User: Which surface of the DUF6794 domain-containing protein does this antibody Fv cover?

Target: MNKFLTPDEIAAVVFSRMNESDLNAVRTDAPTAEDMIRYHHGIGTSIRNEFGLWDAGNPHVKVDAAPNAQGVIDDPMFPDQVSHEILKKVWALVQTKTAA

Starting design: VH: EVQLQESGPSLVKPSQTLSLTCSVTGDSISSYDWSWIRKFPGNKLEYMGYINLFSYKEYHPSLKSRISITRDTSKNQHYLQLSSVTTEDTATYYCANVSFDYWGEGTLVTVSA VL: DIVLTQSPATLSVTPGDSVSLSCRASQSVYRKLHWYQQKSHESPRLLIKYASTRESGIPSRFSGSGSGTDFTLSINSVETEDFGMYFCQQEKSNDITFGGGTKLEIK

A model of the two together, with the target as the first chain:
Amino acid sequence: MNKFLTPDEIAAVVFSRMNESDLNAVRTDAPTAEDMIRYHHGIGTSIRNEFGLWDAGNPHVKVDAAPNAQGVIDDPMFPDQVSHEILKKVWALVQTKTAA
Amino acid sequence: EVQLQESGPSLVKPSQTLSLTCSVTGDSISSYDWSWIRKFPGNKLEYMGYINLFSYKEYHPSLKSRISITRDTSKNQHYLQLSSVTTEDTATYYCANVSFDYWGEGTLVTVSA
Amino acid sequence: DIVLTQSPATLSVTPGDSVSLSCRASQSVYRKLHWYQQKSHESPRLLIKYASTRESGIPSRFSGSGSGTDFTLSINSVETEDFGMYFCQQEKSNDITFGGGTKLEIK
């Protein structure tokens, strides 16, 4: 049994929980996928915690990735980067849904 | 500039519900995720939980049975309710965004008979 | 639960002294450790994020170092406006936690 969801599966779960107000907030406040960074410390934190992105056994992350010269961990598999990619996938799903 | 201000009673009796309001100016509360933090006598800070726009609420496990964080977008406010308070809940209560770059001024709440 | 232990509890210094404040985590938080200053009757102010990155507007006399479990906030040549409380905070886990604080006071 696979204990950990893929990034695409996580995005689908998050999207399935969004009500109309959530959809409208994203449409208004995140005009591009990269603007989803505004949610990094809110919903992004929830994603990292709920879906096991801090679990060393999770094959979709590298919890111990090394920092770069600026002291920032920018490895694409670090939990922060994985959750940001998940948020951008959620953004893409929001674009597929017609505003009421 | 985003500004936050806590309001509510300064004195609450044991067993009652503590209710606080965070009023936000300078932007819509729908643009951010909001949290509550408290500072006990002796300077210990405790993160209490948060509310976001994606139907997620997450609370500190020790408070989970007594805490509720809600919002009202029409008033641009978010709220803390803490039920069944005891003297151990005496603290200065702060609202903040979840990245902690915006903090309210804090409001002291004393729980005593 | 990730416990952050700050030491010393109180540090008495004269302006111009250089000091180091310690924060130790009960398990690795990688570099997800942040430092805050709180002056009397004020709300906390973010100083250092991700162990070593100064927040915009923070004087260069503040610096942070460390990773994993052992972290240090250094203040080079303390100024009178620096007196107050200093807290570390981690965000690696569900239970965001703060250290118990270090009070920096005038000798």

Model: It covers a largely helical face, including the target's M18 to V26 and Y39 to N49, plus loops around W54 and I73. All structures and outcomes here are computed, not measured. Numbering runs sequentially along each chain. Binder residues are marked heavy or light, and unmarked residues are the target's.

User: What do heavy S31->D and light Y50->F do in the first trial?

Model: Heavy S31 grazes R38, and light Y50 grazes D80. Computed binding goes down from the starting design, with no reliable pose. Such faint contacts do not explain the loss.

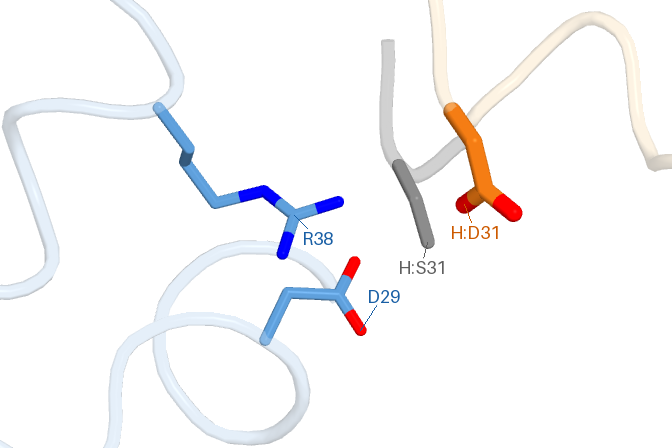
Heavy S31->D near D29 and R38, with the old side chain gray, the new one orange and target residues blue. Each close-up shows one of several predicted models, with close polar atoms joined by dashes; the text counts only contacts that most of the models share.

User: What about heavy Y32->L with light Y50->S, S93->L and N94->Q?

Model: Heavy Y32 has no stable contact, light Y50 brushes D80, and light S93 brushes N49. Light N94 rests against N49 and makes a backbone hydrogen bond with it. The set is predicted to be harmful. Its pose is uncertain, so no single edit can be blamed.

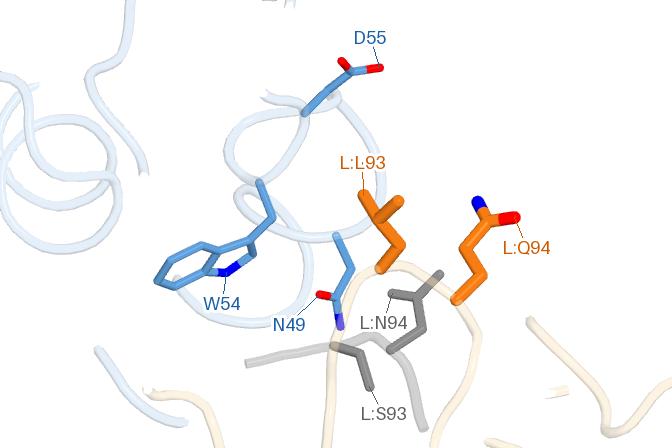
Light N94->Q and S93->L near N49, W54 and D55.

User: And heavy L53->M, F54->P and S55->I with light N94->D?

Model: Heavy L53 lies against A25 and Y39, and heavy F54 against M18, D22, V26 and I43. Heavy S55 has no lasting contact, while light N94 holds N49. Predicted binding is reduced, without a dependable pose. Proline may be unable to fill the phenyl ring's largely hydrophobic site.

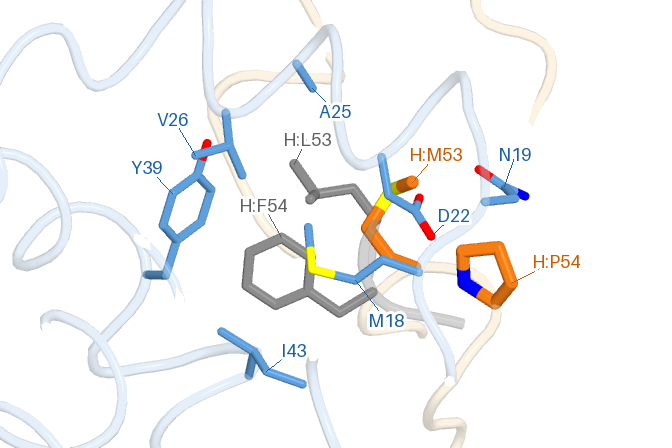
Heavy F54->P and L53->M, laid onto the earlier pose, near M18, D22, V26, Y39 and I43.

User: How does heavy Y56->E fare with light Y30->F, Y50->F and S52->N?

Model: Heavy Y56 packs against R17 and I43, and light Y30 against V63. Light Y50 and S52 skim D80 and G71, respectively. Computed binding goes down, and placement is unclear. Losing heavy Y56's ring or the tyrosine hydroxyls could matter.

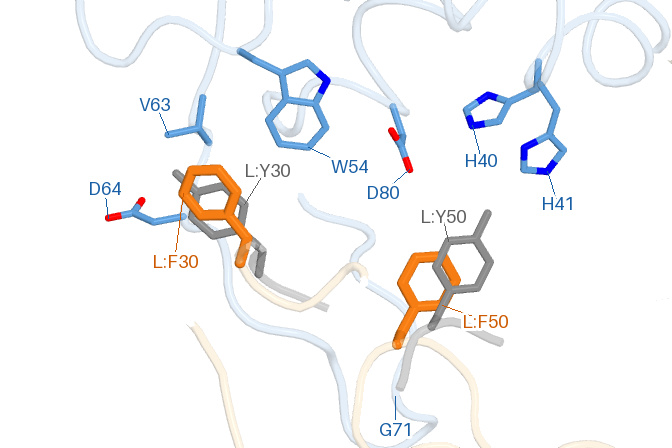
Light Y30->F and Y50->F near H40, H41, W54, V63 and D80.

User: Suppose the edits are heavy L53->K and Y56->R?

Model: Heavy L53 contacts A25 and Y39, and heavy Y56 contacts R17 and I43. The pair is predicted to be harmful and yields no trustworthy pose. Charged side chains may suit these partly nonpolar sites poorly.

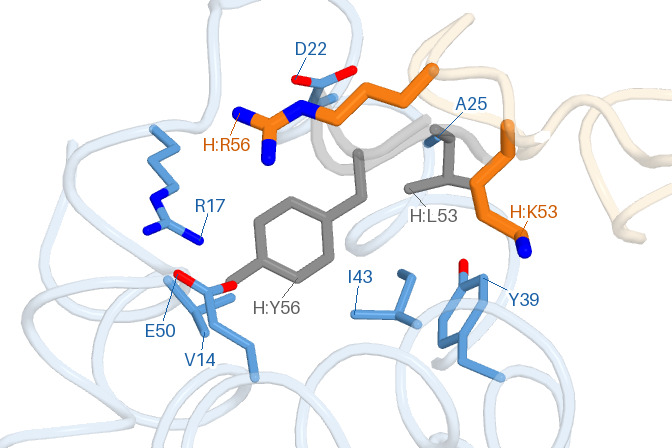
Heavy Y56->R and L53->K near R17, A25, Y39 and I43.

User: Next, heavy Y50->D and Y56->I with light R31->Y and E91->Q?

Model: Heavy Y50 hydrogen-bonds to S46, and heavy Y56 leans on R17 and I43. Light R31 lies along P67 and I73, while light E91 has no steady partner. Predicted binding is reduced, and the pose is unresolved. Both shorter heavy-chain replacements may fall short of the helices.

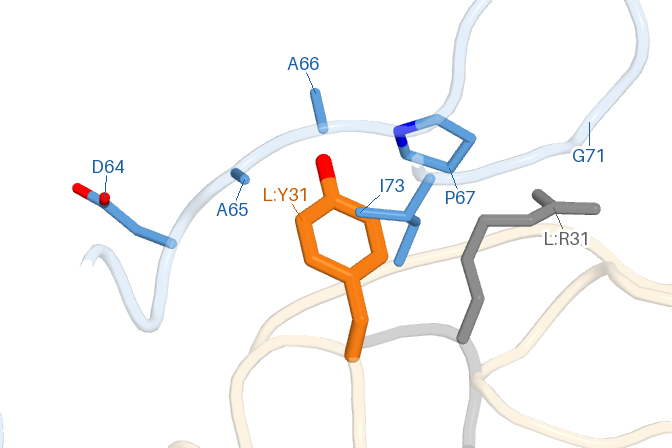
Light R31->Y near P67, G71 and I73.

User: What if heavy Y56->R comes with light Y50->W?

Model: Heavy Y56 sits on R17 and I43, and light Y50 just reaches D80. Computed binding goes down, again without a credible pose. Both trials with arginine here lose, perhaps through repulsion from R17, though neither isolates it.

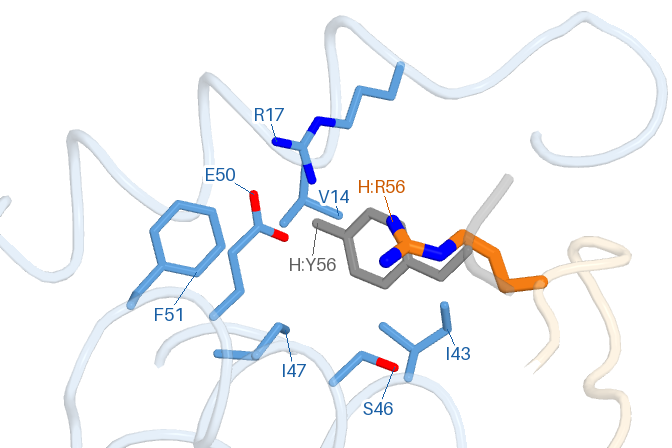
Heavy Y56->R near R17, I43, S46 and E50.

User: How about heavy D33->E and light K32->E?

Model: Heavy D33 touches G42 and hydrogen-bonds to the backbone of G42 and I43. Light K32 packs against W54, close to the like-charged R48. Predicted binding is greatly improved, making this the best design so far.

Heavy E33 still touches G42, without those bonds in this model. Light E32 keeps W54, though it sits near the acidic D80. Elsewhere, light Y50 gains a hydrogen bond to H40, light E91 bonds and packs with H41, and heavy Y56 loses its R17 packing. Relieving repulsion from R48 may help the light chain settle, but the edits are not tested separately.

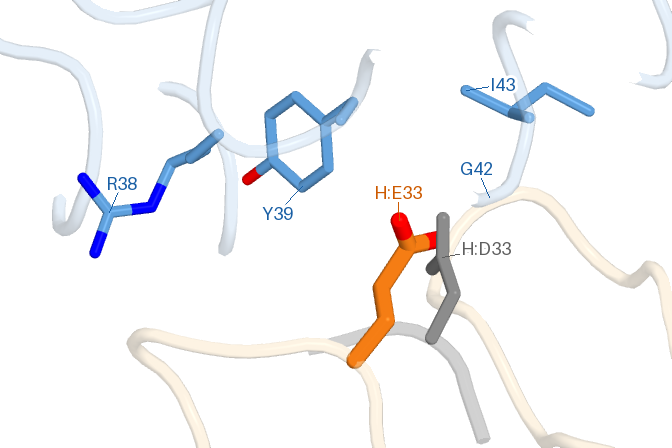
Heavy D33->E near R38, Y39, G42 and I43.

User: Building on that, what do heavy S99->G and light R31->V do?

Model: Heavy S99 rests on H41. Light R31 now bonds to the G71 backbone and touches I73. The pair is predicted to be helpful, and both edits carry forward. Heavy G99 only grazes H41, and light E91 loses a bond to T45. Light V31 packs against I73 and F78, suggesting that a compact hydrophobic group suits this patch.

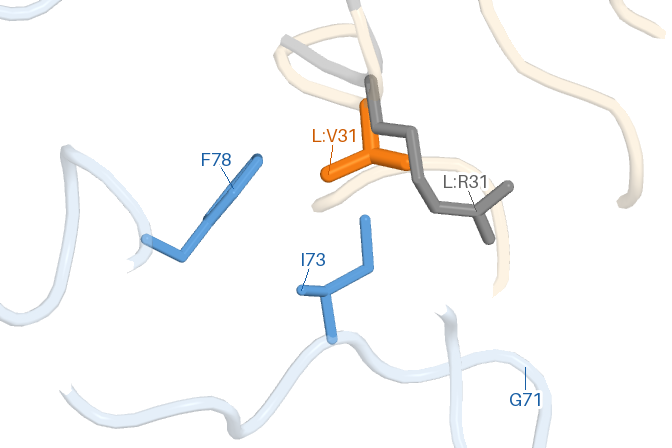
Light R31->V near G71, I73 and F78.

User: What happens with heavy S31->D and Y56->D?

Model: In the best design so far, heavy S31 hydrogen-bonds to D29. Heavy Y56 bonds to R17 and E50 and packs against S46. Computed binding goes down sharply. Heavy D31 gains a salt bridge and backbone bond with R38 but sits near the like-charged D29. Heavy D56 merely brushes I43. The repulsion and lost tyrosine contacts probably outweigh the bridge.

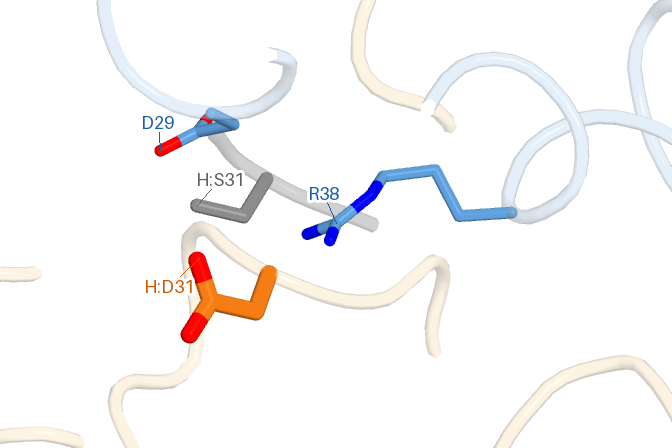
Heavy S31->D near D29 and R38.

User: And heavy L53->Y with light T53->E?

Model: Heavy L53 lies against Y39, and light T53 skims V72. These edits are predicted to be very harmful, leaving no reliable pose. Tyrosine might fit the leucine's site badly, but the contacts do not establish a cause.

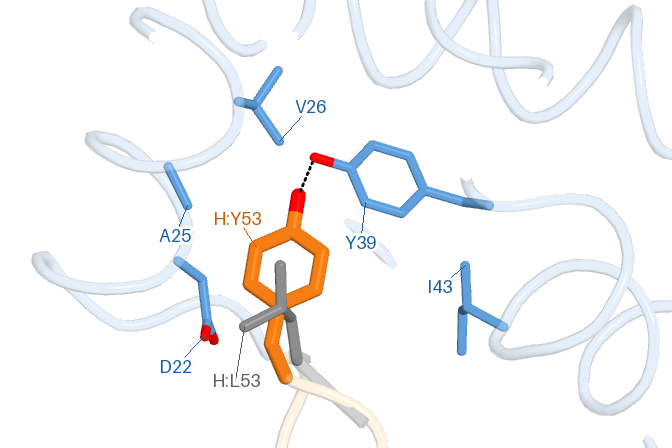
Heavy L53->Y near A25, V26, Y39 and I43.

User: What about light E91->N and S93->L?

Model: Light E91 bonds and packs with H41 and forms a salt bridge with R48. Light S93 grazes T45 and N49. Predicted binding is much reduced, and the pose is uncertain. Asparagine is shorter and neutral, so losing the bridge is a plausible cause.

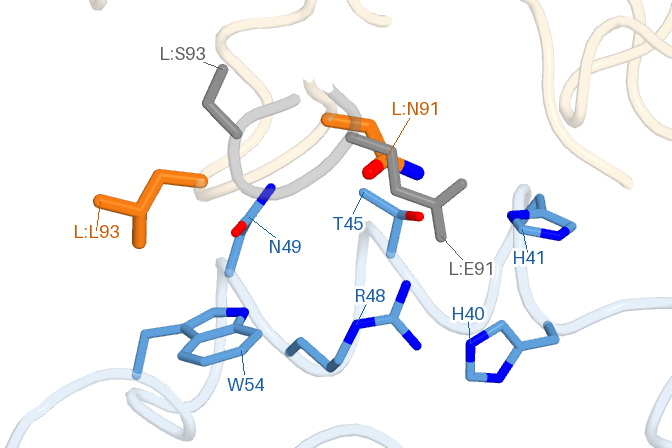
Light E91->N and S93->L near H41, T45, R48 and N49.

User: How do heavy S31->P and F54->Y fare?

Model: Heavy S31 bonds to D29, while heavy F54 nestles among V14, M18, D22, V26 and I43. Computed binding goes down steeply, with no dependable pose. Proline cannot donate that hydrogen bond, and tyrosine's hydroxyl may be awkward to bury.

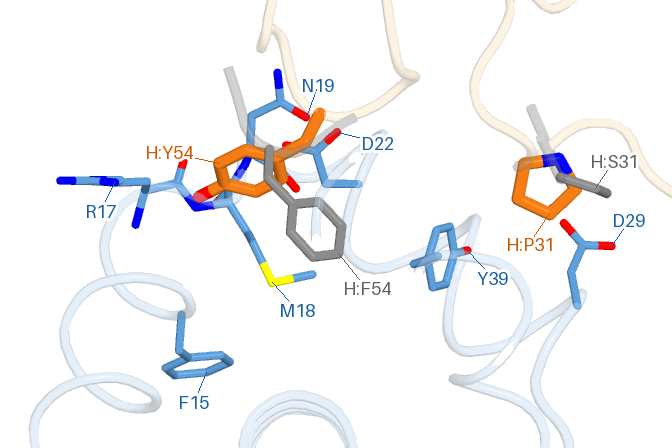
Heavy F54->Y and S31->P, laid onto the earlier pose, near M18, D22, D29 and Y39.

User: Now heavy Y32->E, S55->Y and G99->N with light Y30->I?

Model: The three heavy residues brush R38, D22 and H41, respectively, and light Y30 packs against W54 and V63. The set is predicted to be strongly harmful. Heavy E32 finds no steady partner, heavy Y55 skims the surface around D22, heavy N99 packs against H41, and light I30 trades V63 for F78. Heavy E33 loses a bond to the G42 backbone and light E91 its R48 bridge, so the damage may be indirect.

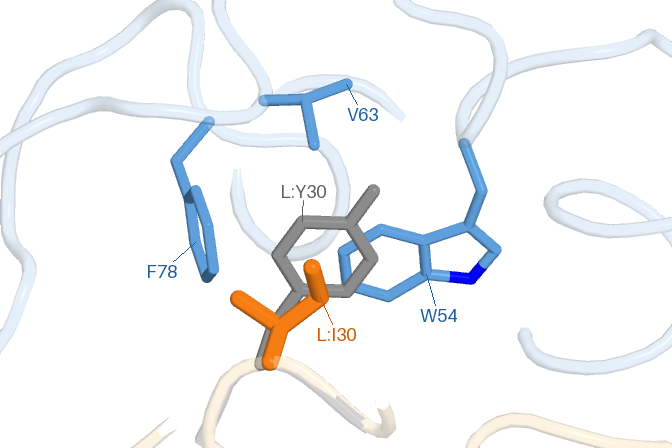
Light Y30->I near W54, V63 and F78.

User: What of heavy S30->T, N52->V and S55->G with light D95->P?

Model: Heavy S30 grazes A25 and D29, heavy N52 rests on I43, and heavy S55 brushes D22. Light D95 has no stable contact. Predicted binding is improved, and all four join the best design so far.

Heavy T30 hydrogen-bonds to D29, heavy G55 still brushes D22, and heavy V52 and light P95 have no steady partners. Heavy E58 gains a bond to S46, light E91 regains T45, and heavy Y56 packs against I43, though packing at V14 and N49 is lost. The new bond and reshaped loops could both contribute.

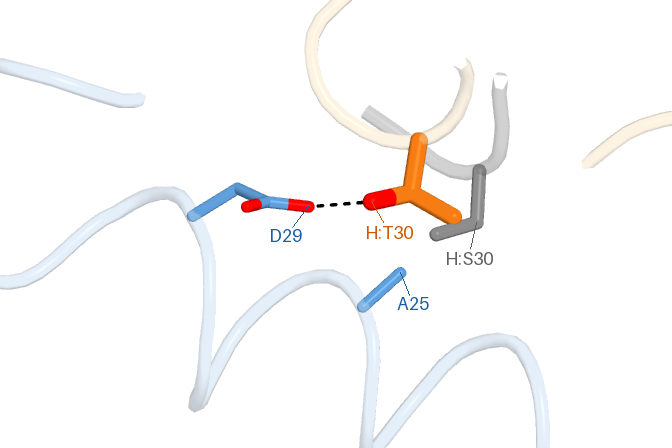
Heavy S30->T near A25 and D29.

User: From there, heavy T30->H and light E91->D?

Model: Heavy T30 bonds to D29. Light E91 bonds to H41 and T45, packs against H41 and bridges to R48. Computed binding goes down. Heavy H30 rests on A25 instead, and light D91 keeps only the H41 bond. Aspartate retains the charge but apparently lacks the reach.

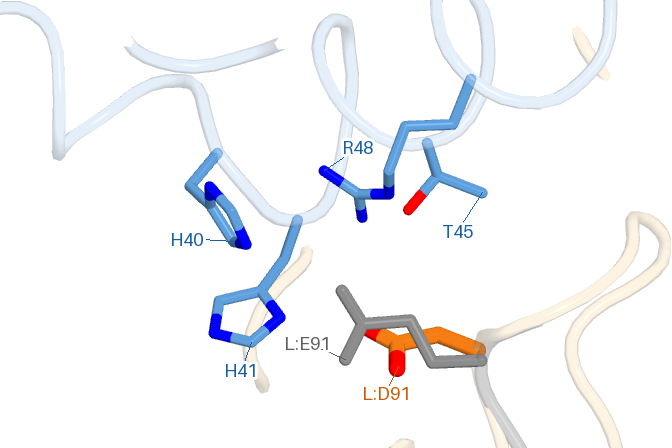
Light E91->D near H41, T45 and R48.

User: What about heavy Y50->V and light Y50->K?

Model: Heavy Y50 lies on G42, bonding to its backbone and to S46. Light Y50 bonds to H40 and packs against H41. The pair is predicted to be harmful. Heavy V50 has no steady contact, and neighboring bonds to D29, G42 and S46 disappear. Light K50 forms a salt bridge with D80, which seems too little to replace two tyrosines.

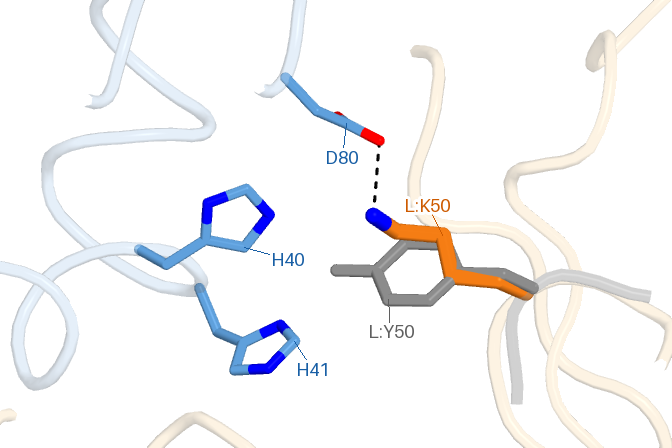
Light Y50->K near H40, H41 and D80.

User: And heavy F54->I with light N94->D?

Model: Heavy F54 contacts M18, D22, V26, Y39 and I43, with a backbone bond to D22. Light N94 bonds to S46 and, through backbone, to N49. Predicted binding is greatly reduced. Heavy I54 loses V26, Y39 and the D22 bond, and light D94 loses S46. Bonds from heavy Y56 to E50 and heavy E58 to S46 also vanish. Isoleucine probably underfills the site, although the aspartate may share the blame.

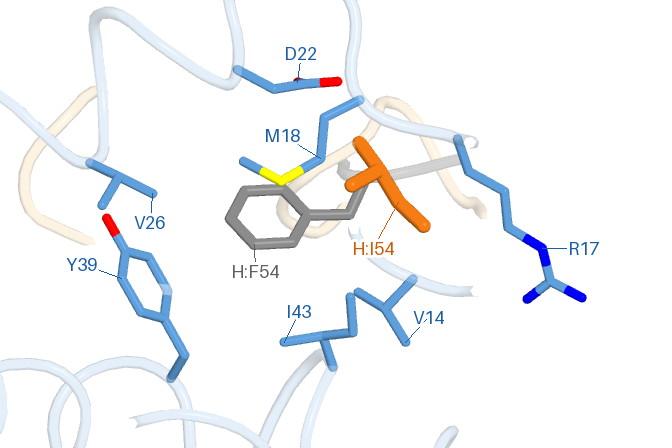
Heavy F54->I near M18, D22, V26, Y39 and I43.

User: Which design is best overall?

Model: The one carrying heavy S30->T, D33->E, N52->V, S55->G and S99->G with light R31->V, K32->E and D95->P. Its predicted binding is greatly improved over the start, with a confidently modelled interface.

Final design: VH: EVQLQESGPSLVKPSQTLSLTCSVTGDSITSYEWSWIRKFPGNKLEYMGYIVLFGYKEYHPSLKSRISITRDTSKNQHYLQLSSVTTEDTATYYCANVGFDYWGEGTLVTVSA VL: DIVLTQSPATLSVTPGDSVSLSCRASQSVYVELHWYQQKSHESPRLLIKYASTRESGIPSRFSGSGSGTDFTLSINSVETEDFGMYFCQQEKSNPITFGGGTKLEIK

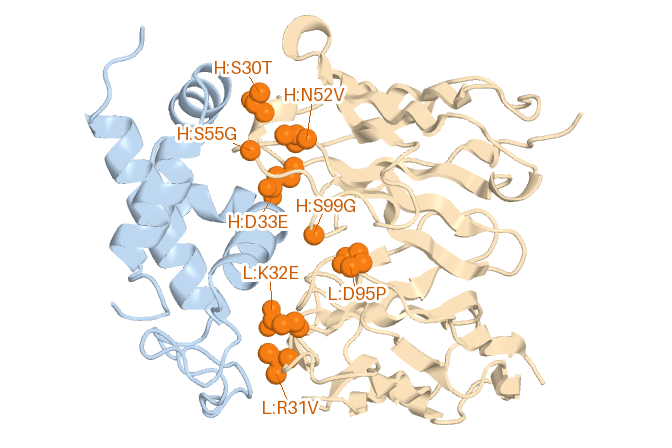
The whole final complex, with the target pale blue, the binder pale orange and changed side chains as orange spheres.

User: So what does this target want from a binder?

Model: The predictions favor phenylalanine at heavy 54 among M18, V26, Y39 and I43, with leucine beside it at heavy 53. They favor tyrosines at heavy 50, heavy 56 and light 50, which both pack and hydrogen-bond along the helices. Glutamate suits heavy 33 at the G42 and I43 backbone, light 91 at H41, T45 and R48, and light 32 beside W54. Small hydroxyl side chains suit heavy 30 and 31 near D29, and asparagine suits light 94 at S46 and N49. On the target's loops, tyrosine at light 30 covers W54 and V63, while valine at light 31 meets I73 and F78.

The predictions argue against replacing those aromatics, shortening light E91, placing like charges near D29 or R48, or trading several contacts for one salt bridge. Every trial combines edits, so each preference remains an inference.